The target was the ribosomal silencing factor RsfS.

Target sequence: MAGVSGDTELIKNMIVSIIDQNKGHDIVTFDVQNKTIIAKYMIIASGDSSRHVKALAEHVIKSLKPHDKADVEGMDEGNWVIVNFQGIMVHIFRPEVREYYKIEELWN

Starting nanobody, numbered sequentially along the chain: QVQLQESGGGLVQAGGSLRLSCAASGNIDSFNDMGWYRQAPGKEREFVAGILIFITIYADSVKGRFTISRDNAKNTVYLQMNSLKPEDTAVYYCAAAARSVDERYWGQGTQVTVSS

The predicted pose of the binder on its target:
């Protein structure tokens, strides 16, 4: 279990690539290492539907399995799925849910 | 400028409960979130639970057993730890982040020991 920033950044970049390859959109990343205690990086992305949001999350989780187990919330409904892995917090939203909560505005 | 003071640690039998508290003081107007990390001997410090605005996040290893809560009037965060296991033995650290200075703050730590 590597805890160094370099390894975390590589995994973050892999997650962004997985989301992009599976047609997730409006992908943004934030370095929140000193702005919050819950994550080092936050990745925020949108899927087109609850089914697409769940599929994106499943692809991310599958890509992380070789490294370690990820923590997942919200998978049953697929409106807002959170995947936590070693300081990387991935938020995958339906667009209308993303617009409602505006989580990324915390980091501007 | 921010000080964090933990309390509530101790020795408890497996299956028991403890409630940790962390009070924040100082220039807390810039305070963003609060939570808990822990560090077992010979291991790296790991996230346990945190509160950011309306989001509560738990490590998978503590879900269903630990509950984090916050009293905004007292600027205090609590960790209710139920069904404790020997694996939960660690020094528990209160953590906070303040956006205005881009800095994390840590408490001194409180020892939790769960005997079998």

Every structure and outcome here was a computed prediction, with nothing measured in the lab.

The first candidate changed the binder's M to Y at position 34 in CDR1 and D to E at position 102 in CDR3. M34 had grazed target I37, while D102 had formed a salt bridge with target K35. Predicted affinity held steady, and the starting design was kept. Y34 still only grazed I37, and E102 found no lasting partner, which suggested that the salt bridge was dispensable.

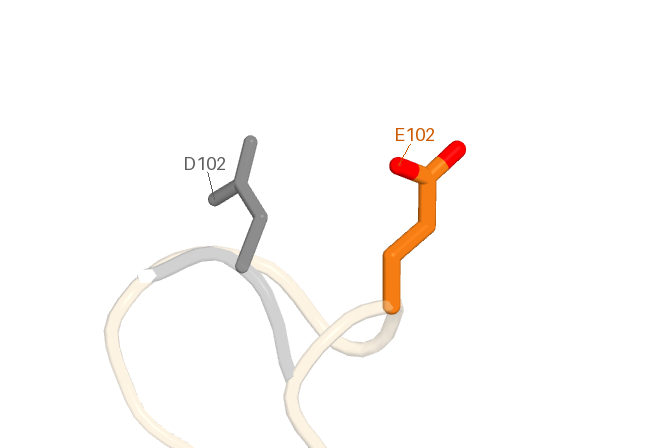
D to E at position 102, with the old binder overlaid on the new pose and no target residue near enough to draw; close-ups show old side chains in gray, new ones in orange and target residues in blue. In every panel, a dashed line is a polar contact in that particular model; the description keeps to bonds found in a majority of the models.

The next candidate carried G to T at position 50 in CDR2 and E to Q at position 103 in CDR3. G50 had lightly touched target I37 and I38, and E103 had shared a backbone-to-backbone hydrogen bond with target N34. Predicted affinity fell sharply, and both replacements were dropped. The binder could not be placed reliably. Since glutamine keeps the same backbone groups, crowding by threonine was the likelier cause, though neither replacement was tested alone.

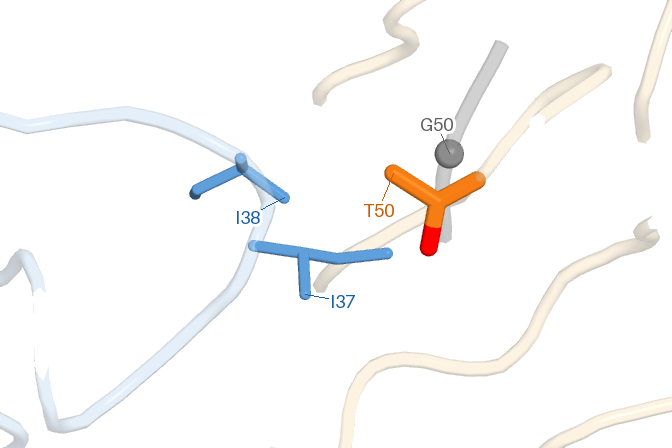
G to T at position 50, with target I37 and I38.

F to I at position 31 in CDR1 was paired with I to R at position 53 in CDR2. F31 had made no stable contact, and I53 had rested against target L106. Predicted affinity rose, making this the best design so far. I31 also stayed clear of the target, while R53 kept the L106 contact and added a hydrogen bond to the backbone of target Y101. Arginine's long stem and polar tip can serve both roles, which may explain the gain, although a contribution from I31 could not be excluded.

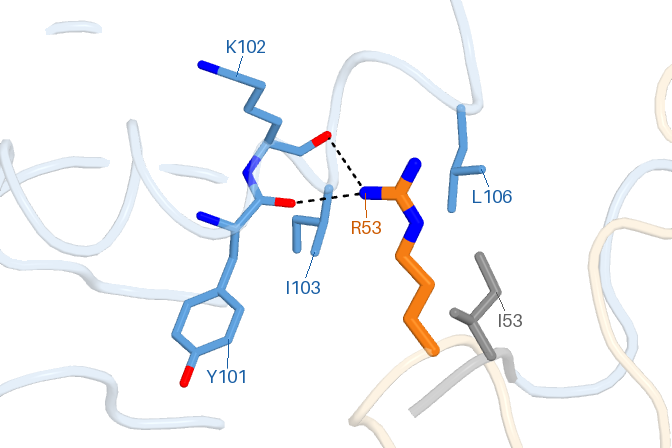
I to R at position 53, with target Y101, K102, I103 and L106.

Another candidate made two replacements in CDR2, L to F at position 52 and F to M at position 54. L52 had nestled against target I38, L106 and W107, and F54 against target Y101. Predicted affinity barely moved, so neither was kept. F52 met the same partners as leucine, and M54 reached target W80 as well as Y101, but binder R53 lost touch with L106. This nonpolar surface apparently accepted some other hydrophobic shapes without rewarding them.

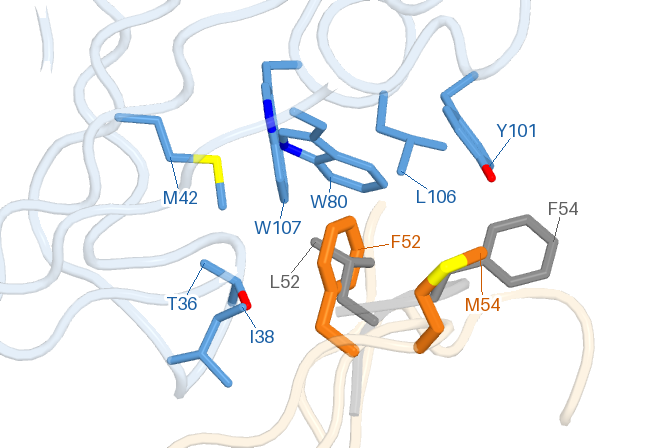
L to F at position 52 and F to M at position 54, with target residues including I38, W80, Y101, L106 and W107.

G to S at position 50 came with R to I at position 99 in CDR3. The glycine had lain close to target I37 and I38, and R99 had hydrogen-bonded to the backbone of target L106. The result was a steep fall in predicted affinity, and the candidate was discarded. No dependable pose emerged. Even serine may have been too large at position 50, but isoleucine also removed a hydrogen-bonding side chain, so the cause remained uncertain.

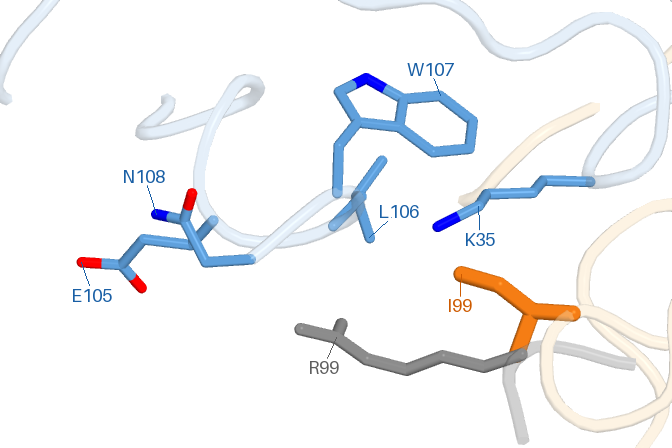
R to I at position 99, with target K35, E105, L106, W107 and N108.

D to R at position 33 in CDR1 was tried alone. D33 had sat against target T36 and hydrogen-bonded both to it and to the backbone of target I37. Predicted affinity fell far below that of the best design so far, and aspartate was retained. The model found no convincing arrangement for the complex. A short carboxylate is well suited to accepting hydrogen bonds from a loop, whereas the long, positive arginine probably could neither fit nor accept them.

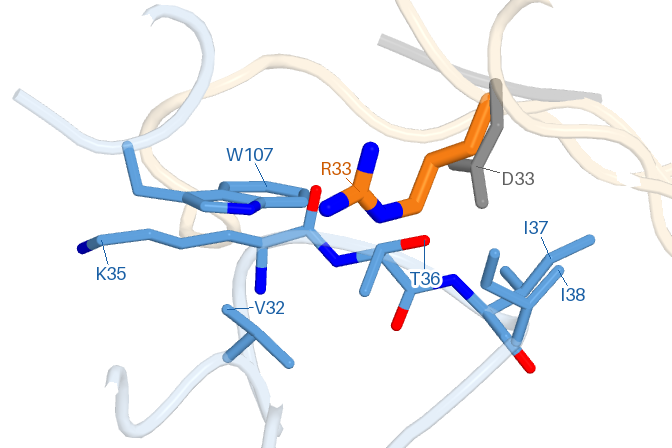
D to R at position 33, overlaid on the earlier design's pose, with target residues including K35, T36, I37 and I38.

The following candidate had only L to I at position 52, where leucine had touched target I38, L106 and W107. Predicted affinity fell heavily, and leucine stayed. I52 reached the same partners, while binder I55 and I57 lost target I38 and the framework's Y37 and F47 regained contacts with target I37 and I38. These shifts did not readily explain so large a loss. Isoleucine branches next to the backbone, unlike leucine or phenylalanine, and may have strained CDR2.

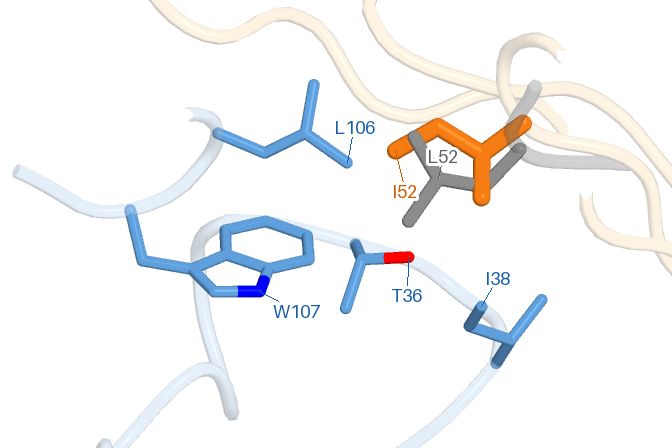
L to I at position 52, with target T36, I38, L106 and W107.

D to H at position 33 was combined with L to T at position 52. D33 had held target T36 and the I37 backbone, and L52 had covered target I38, L106 and W107. A large fall in predicted affinity followed, and neither replacement was carried forward. The pose was too uncertain to read. Either could have been responsible, since histidine removed the carboxylate and threonine brought both polarity and early branching to a hydrophobic site.

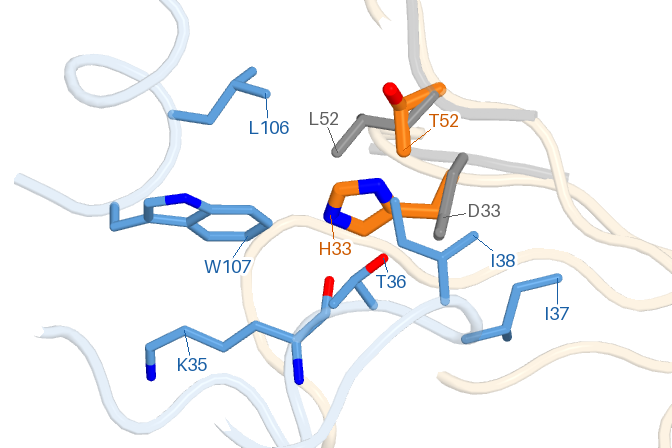
D to H at position 33 and L to T at position 52, overlaid on the earlier design's pose, with target residues including T36, I37, I38, L106 and W107.

Next came D to N at position 33 with D to Y at position 102. The former aspartate had hydrogen-bonded to target T36 and I37, while the latter had touched target N34 and paired with K35. Predicted affinity fell drastically, and the candidate was set aside. It had no trustworthy pose. Asparagine matches aspartate in size but loses the charge and swaps an acceptor for a donor, which may have broken the grip on the loop; the bulky tyrosine could also have interfered.

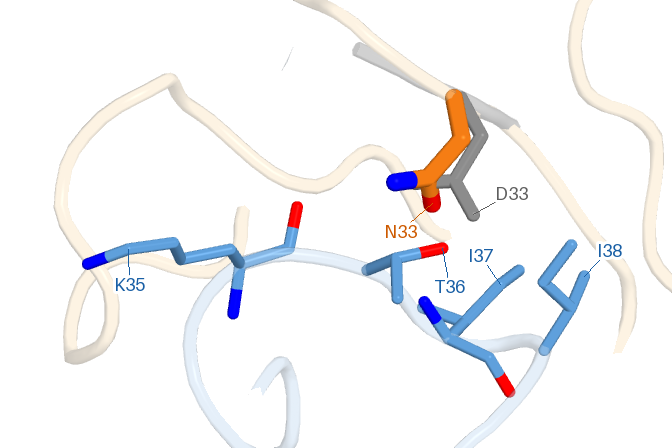
D to N at position 33, overlaid on the earlier design's pose, with target K35, T36, I37 and I38.

D to N at position 102 was then tested by itself, again altering the residue that met target N34 and K35. Predicted affinity was essentially unchanged, and D102 remained. N102 brushed N34 and formed no salt bridge. That ion pair evidently added little, as is common where water competes for both charges.

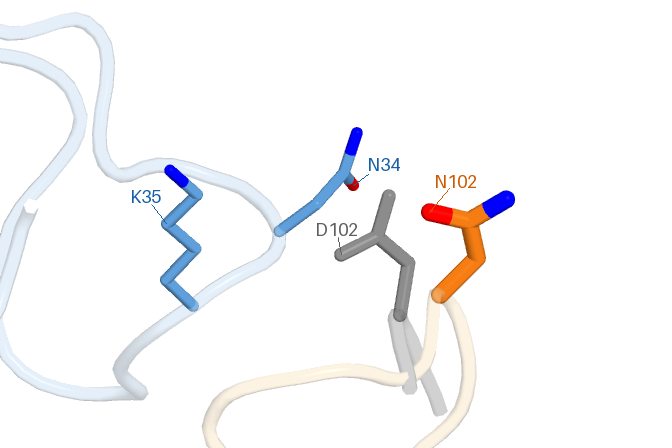
D to N at position 102, with target N34 and K35.

One candidate carried just I to A at position 57 in CDR2. I57 had leaned on target I38 and M89. Predicted affinity rose, and this became the best design so far. A57 kept I38 and gave up M89, while the framework's K63 came into contact with target D71. The smaller side chain may have relieved crowding and let the binder settle against the target's strands.

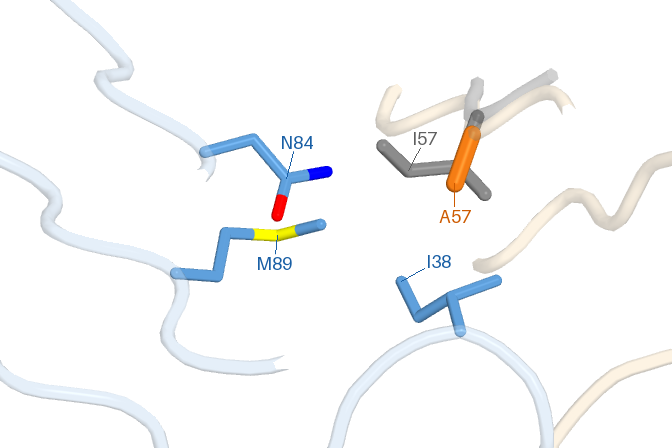
I to A at position 57, with target I38, N84 and M89.

R to I at position 53 was tried with R to E at position 99. R53 had bonded to the backbone of target Y101 and touched L106; R99 no longer had a stable partner by this stage. Predicted affinity fell, so both arginines stayed. I53 kept L106 but lost the hydrogen bond, and E99 made no lasting contact. This fitted the idea that R53's bond mattered, although the charge reversal at position 99 might have contributed.

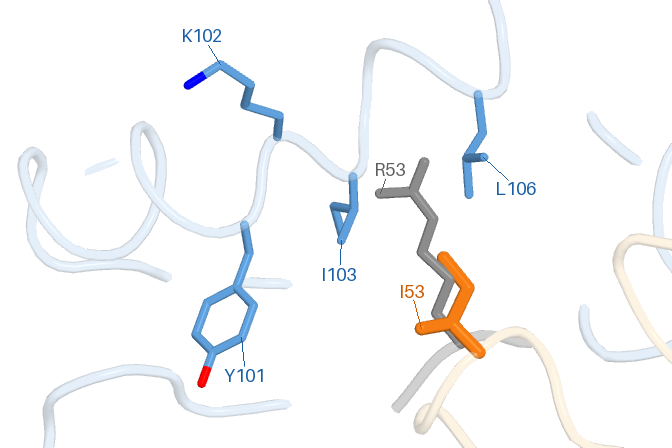
R to I at position 53, with target Y101, K102, I103 and L106.

The next pair was I to T at position 55 in CDR2 and A to T at position 98 in CDR3. I55 had been surrounded by target I38, W80, M89, H91 and I103, whereas A98 had only skimmed target N34 and K35. There was a fall in predicted affinity, and the pair was dropped. T55 retained only I38 and M89, and T98 grazed K35. The smaller, polar threonine probably underfilled the largely hydrophobic pocket around position 55, though its effect was not isolated.

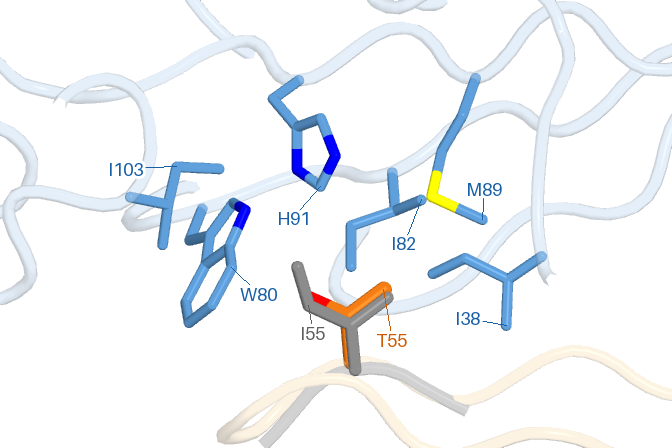
I to T at position 55, with target I38, W80, I82, M89, H91 and I103.

A to S at position 57 accompanied D to K at position 102. A57 had touched target I38, and D102 now touched only target N34. Predicted affinity stayed level, leaving the best design so far in place. S57 kept I38 and hydrogen-bonded to target N84, K102 in the binder had no steady partner, and binder I55 lost target I103. Position 57 seemed to accept another small residue, but the added hydrogen bond brought no net gain.

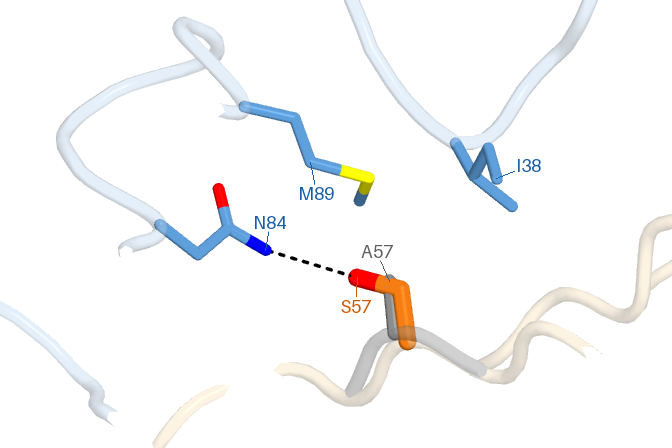
A to S at position 57, with target I38, N84 and M89.

D to N at position 33 returned, this time with R to Q at position 104 in CDR3. D33 had gripped target T36 and I37, while R104 had bonded to the backbones of target Q33 and T36 and lain against I37. Predicted affinity fell steeply, and both were rejected. No reliable complex was modelled. Losing aspartate was again a plausible cause, but the shorter glutamine may also have failed to reach arginine's partners on the same loop.

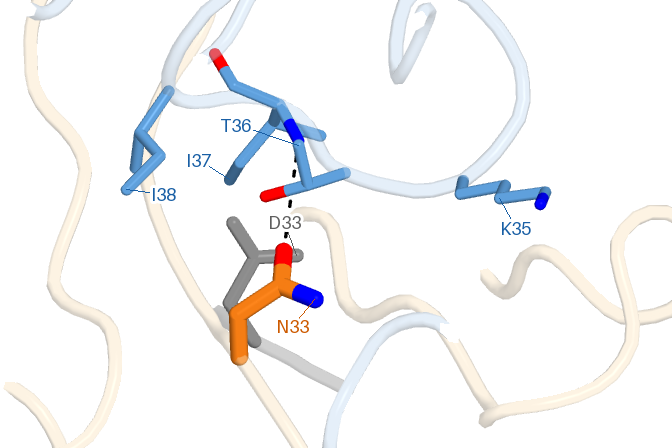
D to N at position 33, with target K35, T36, I37 and I38.

A further candidate had F to L at position 54 and A to S at position 97 in CDR3. F54 had rested on target Y101, and A97 on target T36. Predicted affinity was much the same, and neither was adopted. L54 still met Y101, while S97 made only glancing contact with target K35, T36 and I37. As with methionine earlier, a nonpolar side chain without a ring appeared sufficient at position 54.

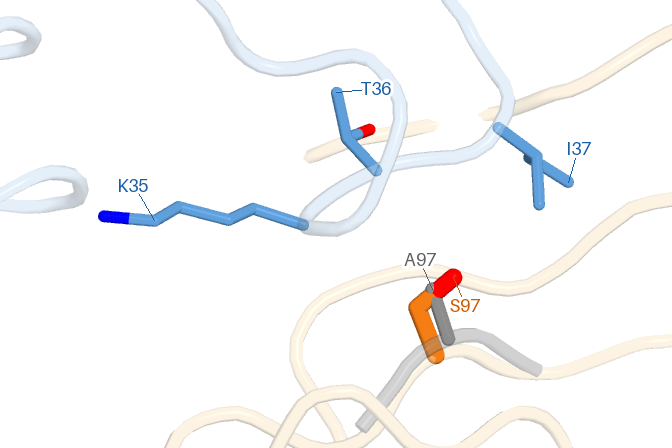
A to S at position 97, with target K35, T36 and I37.

N to L at position 32 in CDR1 was combined with V to E at position 101 in CDR3. N32 had hydrogen-bonded to the backbone of target K35, and V101 had just brushed target N34. Predicted affinity rose, and both replacements were kept. L32 traded the hydrogen bond for contact with target T36 and W107, while E101 had no stable partner and binder A97 and D102 lost their contacts. Covering more of the tryptophan was the likeliest source of the gain, though the two replacements were never separated.

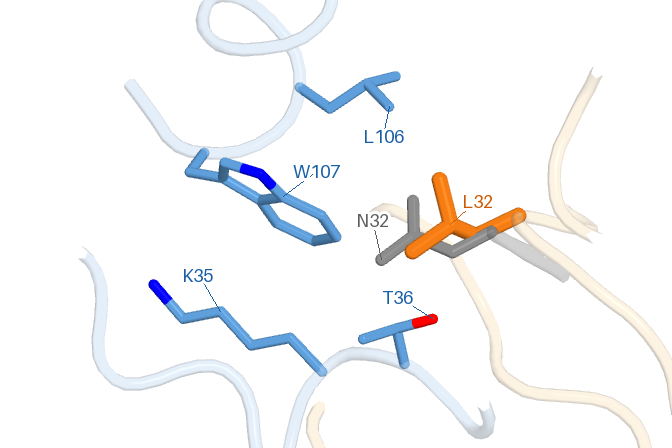
N to L at position 32, with target K35, T36, L106 and W107.

That candidate was the best overall. It carried F to I at position 31, N to L at position 32, I to R at position 53, I to A at position 57 and V to E at position 101. Its predicted affinity was far above the starting design's, and its interface was modelled with moderate confidence.

Final sequence: QVQLQESGGGLVQAGGSLRLSCAASGNIDSILDMGWYRQAPGKEREFVAGILRFITAYADSVKGRFTISRDNAKNTVYLQMNSLKPEDTAVYYCAAAARSEDERYWGQGTQVTVSS

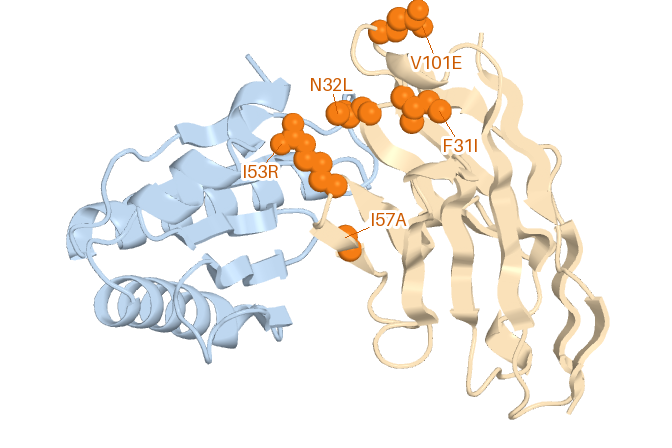
The whole final complex, with the target in pale blue, the binder in pale orange and side chains that differ from the start as orange spheres.

The predictions favored a binder that held the target's Q33 to I38 loop with hydrogen bonds and covered the neighboring nonpolar surface. Binder D33 was central, bonding to target T36 and the I37 backbone, and every candidate lacking it fell sharply in predicted affinity. Binder R104 held the same loop, though its importance was never isolated.

On the nonpolar surface, the predictions favored leucine at binder position 52 against target I38, L106 and W107, with phenylalanine tolerated, and isoleucine at position 55 in the pocket lined by target W80, M89 and H91. Leucine at position 32 and arginine at position 53 each arrived in an improved pair, reaching target W107 and the Y101 backbone respectively. Position 57 did best with a small residue, while position 54 accepted several hydrophobic ones and position 102 accepted several polar ones of either charge or none.

The predictions argued most directly against replacing binder D33 or putting isoleucine at position 52. On the weaker evidence of paired replacements, they also disfavored adding a side chain at G50 and placing threonine at position 52 or 55.